The target is 4'-phosphopantetheinyl transferase from Bacillales.

Target sequence: MPKAAAVKLPETMGMQEYDRSASFISAERRIQIDRFIRKEDANRSLFGELLARAMICRDLGVPNRDVHFVKNNYGKPLLFGHEEFHFNISHSGCWVVMIWDQNAVGIDIEQIQEIDLEIARRFFSPLENKDLISKPESERKEYFYDLWTLKESYIKALGTGLSTPLDSFSIRIKDNDKFMLDPDWESCRFTQFEIDPEYKLSVCSLGNHQPASIQIHDYKDLIDNLA

Starting binder sequence: MNKYELIEKLKKTGNVDALAMAQLIDKFLKEAPDFEEFLEKISDELKEFFENPENYTDEEFDKLFYQFVKELAEFGEY

Co-folded model of the target and the binder:
Amino acid sequence: MPKAAAVKLPETMGMQEYDRSASFISAERRIQIDRFIRKEDANRSLFGELLARAMICRDLGVPNRDVHFVKNNYGKPLLFGHEEFHFNISHSGCWVVMIWDQNAVGIDIEQIQEIDLEIARRFFSPLENKDLISKPESERKEYFYDLWTLKESYIKALGTGLSTPLDSFSIRIKDNDKFMLDPDWESCRFTQFEIDPEYKLSVCSLGNHQPASIQIHDYKDLIDNLA
Amino acid sequence: MNKYELIEKLKKTGNVDALAMAQLIDKFLKEAPDFEEFLEKISDELKEFFENPENYTDEEFDKLFYQFVKELAEFGEY
């Protein structure tokens, strides 16, 4: 069964808390994170890695010092030395989320924001655009983010990113929590979680037909498993 | 030019293709070193466009959008 975890970050984080949290990642990664112009982006990136480290350490029973990440040919992070452990991270606004499983998985979270829905012509298939337009105007913004996060979760599960064109496949949302993928190149399962009404959160698991589950953790507890 | 300045520049055009590019930049170039590396590796055509997007026509935006997506995919974004 695919498992997901989420943490909600505070609006502000003090330097002492940030520095202590950053002590659990590599010096190279800290240097990369220190290059962010905005503290909010640095915090999301830091806690994305800490969430991954905490769940890996807990689930595999390995010490934090043995957790090492590499990237596939398309840039997807992988856990070195544990090819059967698939994971994926996403963050938006105040949320950081993770999914992991024995099969390939993808996760995407997006804060619902004002957006020119005409961009859907560039991201969605003709069928998906027809579905979007069929919604009442007041529901189209939320439906856009439903489709967006579902499609992103799928290409993240494939591990190819934008090398799989977003308009080359269609996801149709049927009666609550039922999804159709066309073409159906991979057996997969989609799940959506409603952890915050201002966000859309979608997950995709390949080759697994059981729905994912999610647990919300206190972000302050993540480092307890890393000492 | 940083990521947030480029995103704002693209949004100010009001052009749908530029707005779509801004969305992709925000989504796929979240890590600071990736955006800088991406800007170094893109074609001269995209570099010129990003510097002055207000100088381009709707037809040019359409062509540049496809070029942008291709170069973003080749960069190895995830």

All structures and binding changes here are a computational model's predictions, not measurements.

## Variant 1: position 33

Mutating P to E at position 33 makes the binder far less likely to bind, by the model. In helix 3, P33 rests against target Q32. The variant cannot be placed reliably on the target, so no new contacts explain the loss. The starting binder remains the parent sequence.

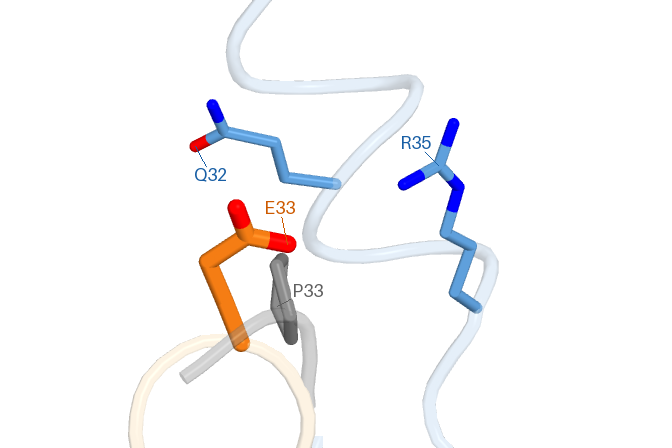
P to E at position 33 near target Q32 and R35, with the old side chain gray, the new one orange and target residues blue. Here and below, any dashes link polar atoms that lie close in one sampled model; the text follows the consensus of the predictions, so the two can differ.

## Variant 2: positions 20 and 31

With A to R at position 20 and E to N at position 31, predicted binding becomes much less likely. Binder A20 fits against target I119, R122 and F123, while binder E31 forms a salt bridge with target R29. No dependable complex emerges. Arginine may crowd and repel R122, and asparagine lacks the charge for the bridge, but their effects cannot be separated. Neither is kept.

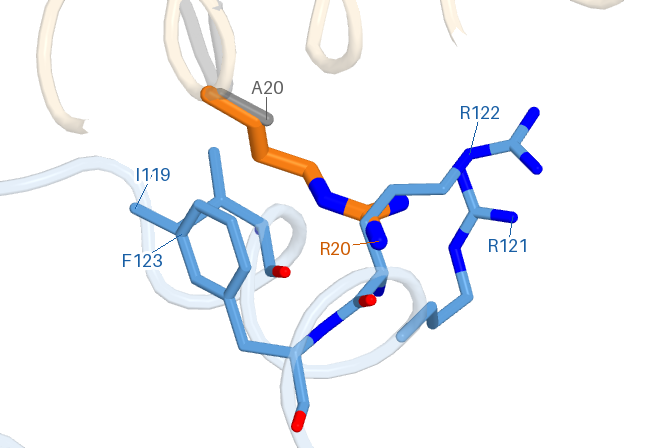
A to R at position 20, overlaid on the parent pose, with target I119, R122 and F123.

## Variant 3: position 4

The model finds binding far less likely after Y to R at position 4. This helix 1 tyrosine lies against target I37 and R38 and hydrogen bonds to target D41. Arginine loses the ring and may be repelled by R38, although the variant's placement is too uncertain to tell. Tyrosine stays.

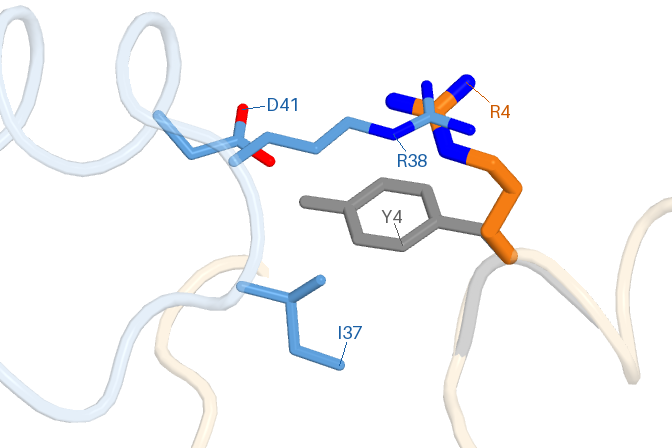
Y to R at position 4, overlaid on the parent pose, with target I37, R38 and D41.

## Variant 4: position 27

Changing K to M at position 27 leaves the modelled likelihood of binding about the same. Binder K27 forms salt bridges with target D108 and E110, but also sits near the target's positive K156. Methionine simply packs against target E110 and W148, so relief from repulsion may offset the lost attraction. The parent sequence is unchanged.

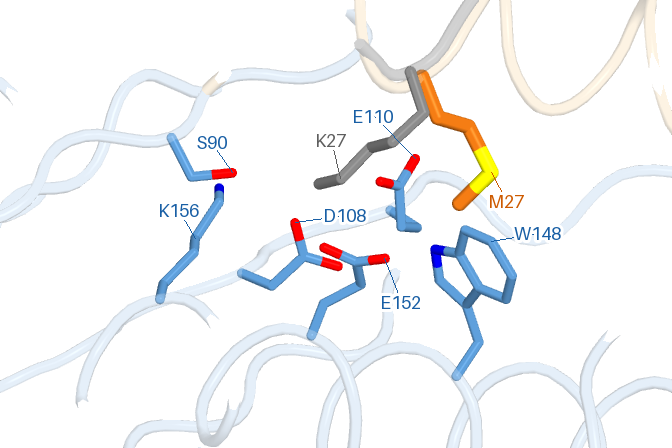
K to M at position 27, among target D108, E110, W148 and K156.

## Variant 5: position 32

A variant with A to P at position 32 is more likely to bind, by the model. At the start of helix 3, alanine only grazes target R35 and F36. Proline packs against both, and its backbone hydrogen bonds to target Q32. Its rigid ring probably fills space while steadying the first helical turn. This becomes the parent sequence.

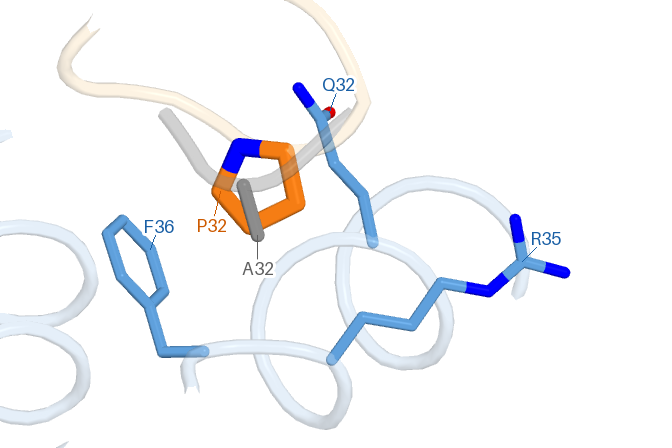
A to P at position 32, beside target Q32, R35 and F36.

## Variant 6: positions 65 and 73

Together, F to L at position 65 and A to S at position 73 sharply lower the predicted chance of binding. These helix 5 positions still touch target R122 and L162 respectively, although binder Y66 loses its hydrogen bond to R122. Leucine may pack less fully, or polar serine may suit L162 poorly, but the contacts hardly explain so large a drop. Both are discarded.

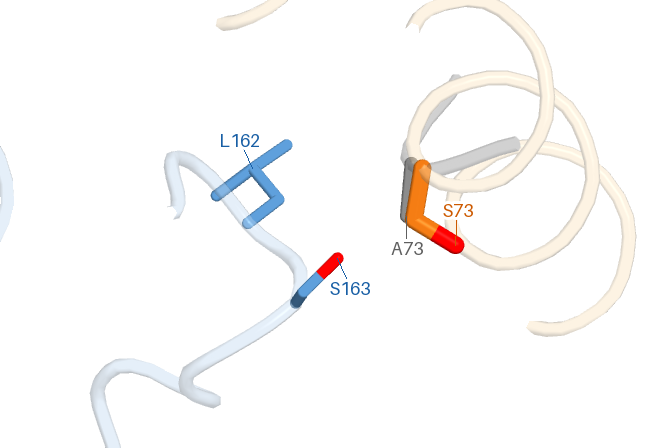
A to S at position 73, next to target L162 and S163.

## Variant 7: position 20

The mutation A to W at position 20 leaves the binder much less likely to bind in the model. Alanine sits where helix 2 meets target I119, R122 and F123, and the variant has no reliable bound arrangement. Like the earlier variant containing arginine here, this suggests little room for a large side chain. Alanine is retained.

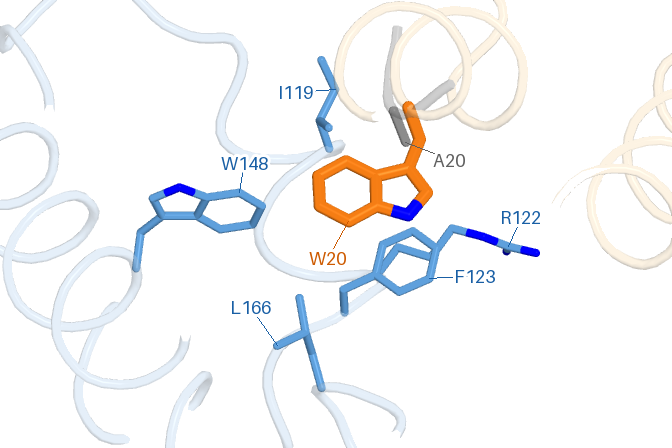
A to W at position 20, overlaid on the parent pose, with target I119, R122 and F123.

## Variant 8: position 23

Binding becomes more likely, by the model, with Q to F at position 23. The helix 2 glutamine touches target F123 and W148. Phenylalanine keeps these contacts and adds target I119 and F144, while binder F28 also reaches W148. A nonpolar ring appears to match this largely aromatic pocket better than an amide does. F23 joins the parent sequence.

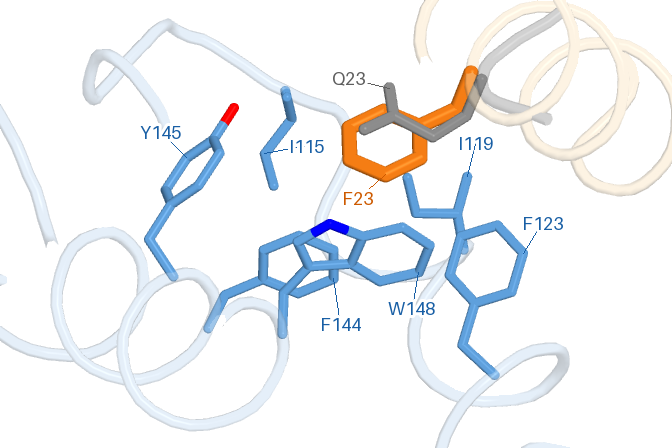
Q to F at position 23, with target I119, F123, F144 and W148.

## Variant 9: position 23

Mutating F to Y at position 23 makes predicted binding neither more nor less likely. Tyrosine preserves the ring's contacts and also touches target I115. The pocket seems to tolerate the hydroxyl without profiting from it, so F23 stays.

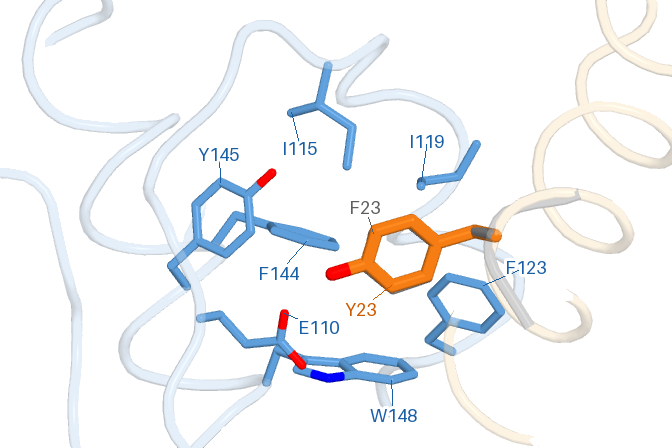
F to Y at position 23, with target I115, I119, F123, F144 and W148.

## Variant 10: position 23

With F to E at position 23, the model rates the binder far less likely to bind. Glutamate keeps contact with target F123 but loses target I119, F144 and W148. The likely cost is both lost packing and a charge placed in nonpolar surroundings. The mutation is dropped.

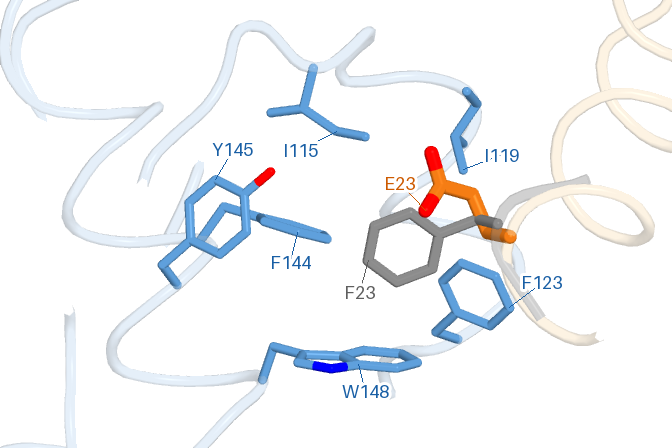
F to E at position 23, with target I119, F123, F144 and W148.

## Variant 11: positions 33 and 77

Combining P to E at position 33 with E to V at position 77 raises the predicted likelihood of binding. Binder E33 keeps the contact with target Q32 and adds a salt bridge to target R35. Binder V77 packs against the target's hydrophobic L162, which glutamate only brushed.

The position 33 mutation fared badly alone in variant 1, so context matters: perhaps binder P32 now supplies the rigidity that P33 gave. Neither mutation can be credited separately, and both enter the parent sequence.

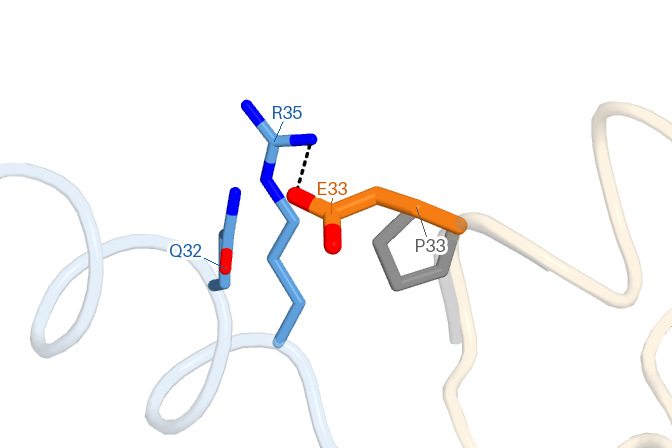
P to E at position 33, beside target Q32 and R35.

## Variant 12: position 65

After F to W at position 65, the binder is about as likely to bind as before, by the model. Tryptophan keeps phenylalanine's contact with target R122 and extends to target F123. There seems to be room for a larger ring but little reward, and F65 remains.

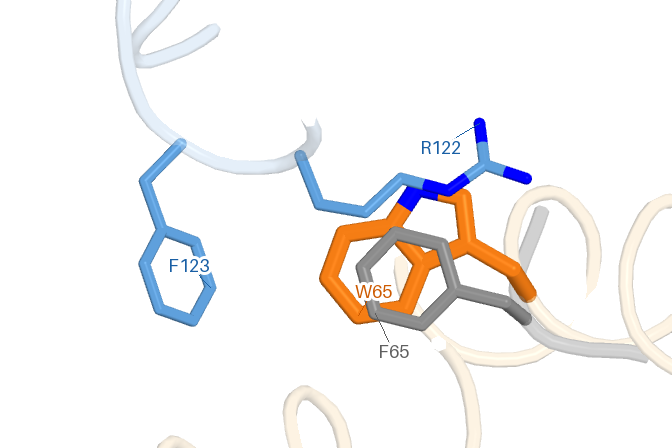
F to W at position 65, near target R122 and F123.

## Variant 13: positions 19 and 23

Pairing L to F at position 19 with F to D at position 23 makes modelled binding much less likely. Position 19 shifts its contact from target D116 to I119. Aspartate touches only I119, giving up the target's aromatic residues. The glutamate result points to position 23 as the probable cause, though this pair does not isolate it. Neither is carried forward.

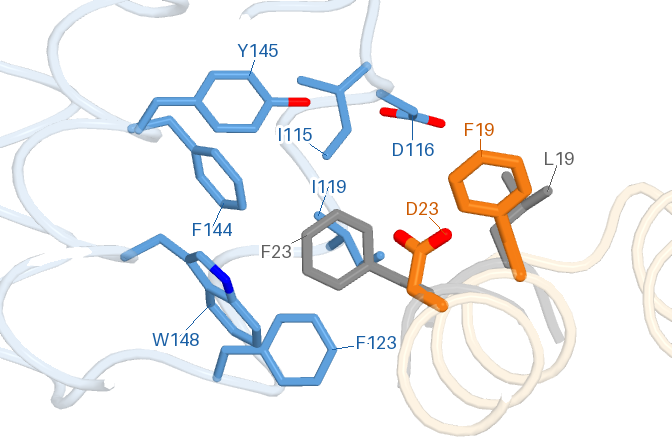
L to F at position 19 and F to D at position 23, with target D116, I119, F123 and W148.

## Variant 14: position 33

The predicted chance of binding holds roughly steady with E to K at position 33. Lysine gives up the salt bridge and only skims target Q32 and R35. That a charge reversal is tolerated suggests the bridge contributes little. The parent sequence keeps E33.

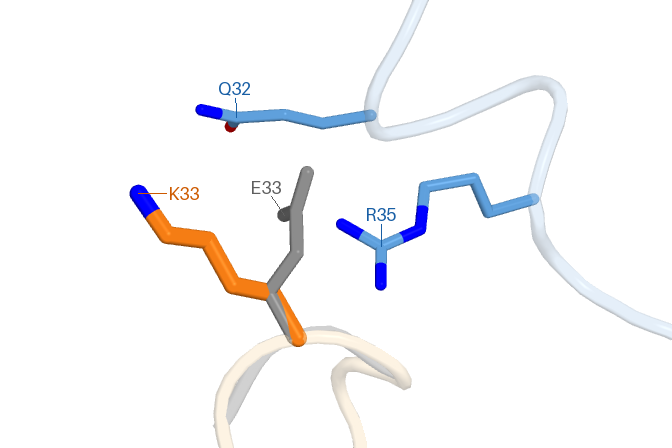
E to K at position 33, beside target Q32 and R35.

## Variant 15: position 78

A binder carrying Y to Q at position 78 is about equally likely to bind, by the model. The terminal tyrosine lies along target G75, K76 and P77, and hydrogen bonds to target N88 and the K156 backbone. Glutamine touches only K76. New hydrogen bonds elsewhere, including one between the backbones of binder V77 and target Y74, may compensate. Y78 is retained.

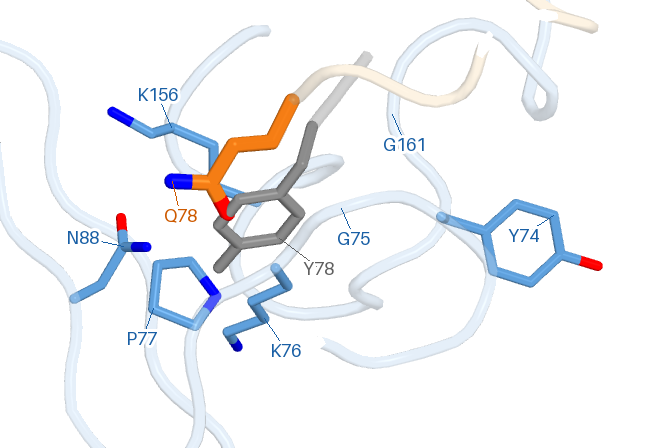
Y to Q at position 78, with target Y74, G75, K76, P77, N88 and K156.

## Variant 16: positions 24 and 28

Introducing L to F at position 24 and F to Y at position 28 leaves the computed likelihood of binding essentially unchanged. Binder F24 keeps target F123 and adds W148 and L166, while binder Y28 keeps its packing and gains a hydrogen bond to target E152. This face may already be adequately packed. Neither mutation is adopted.

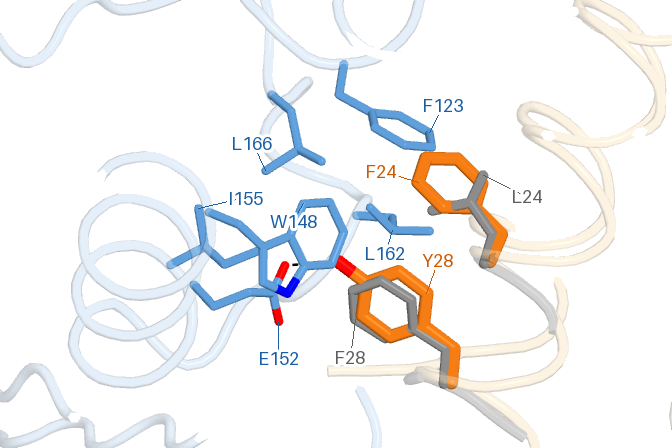
L to F at position 24 and F to Y at position 28, with target F123, W148, E152 and L166.

## What the predictions favor

The best design is variant 11, which the model finds far more likely to bind than the starting binder. It carries Q to F at position 23, A to P at position 32, P to E at position 33 and E to V at position 77.

Final sequence: MNKYELIEKLKKTGNVDALAMAFLIDKFLKEPEDFEEFLEKISDELKEFFENPENYTDEEFDKLFYQFVKELAEFGVY

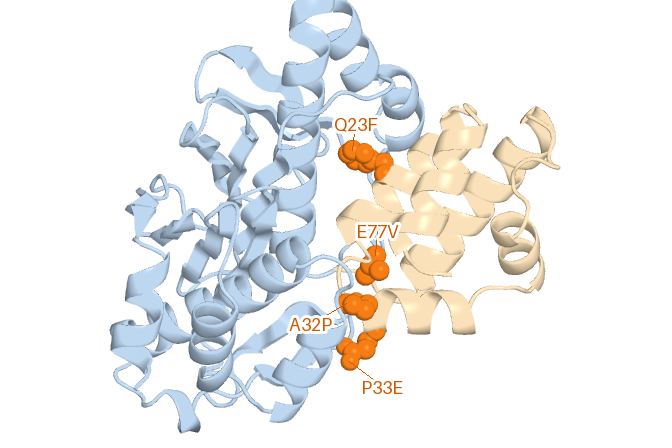
The final complex, with the target pale blue, the binder pale orange and side chains that differ from the start as orange spheres.

The predictions favor an interface centered on binder helix 2, with phenylalanine or tyrosine at position 23 filling the pocket of target I119, F123, F144 and W148. Nearby, they favor a small residue at binder position 20 and hydrophobic or aromatic side chains at 24 and 28. Beyond this core, they support binder Y4 against target I37 and R38, and binder P32 against target R35 and F36. Binder E31, A73, V77 and an aromatic ring at 65 are worth keeping, though that evidence rests on paired mutations. Positions 27 and 78 tolerate the replacements tried, as does 33 in the final background.

The changes to avoid are bulk at position 20, an acidic side chain at 23, arginine at 4, and replacing P33 with glutamate in the starting background. Extra contacts alone do not reliably make predicted binding more likely.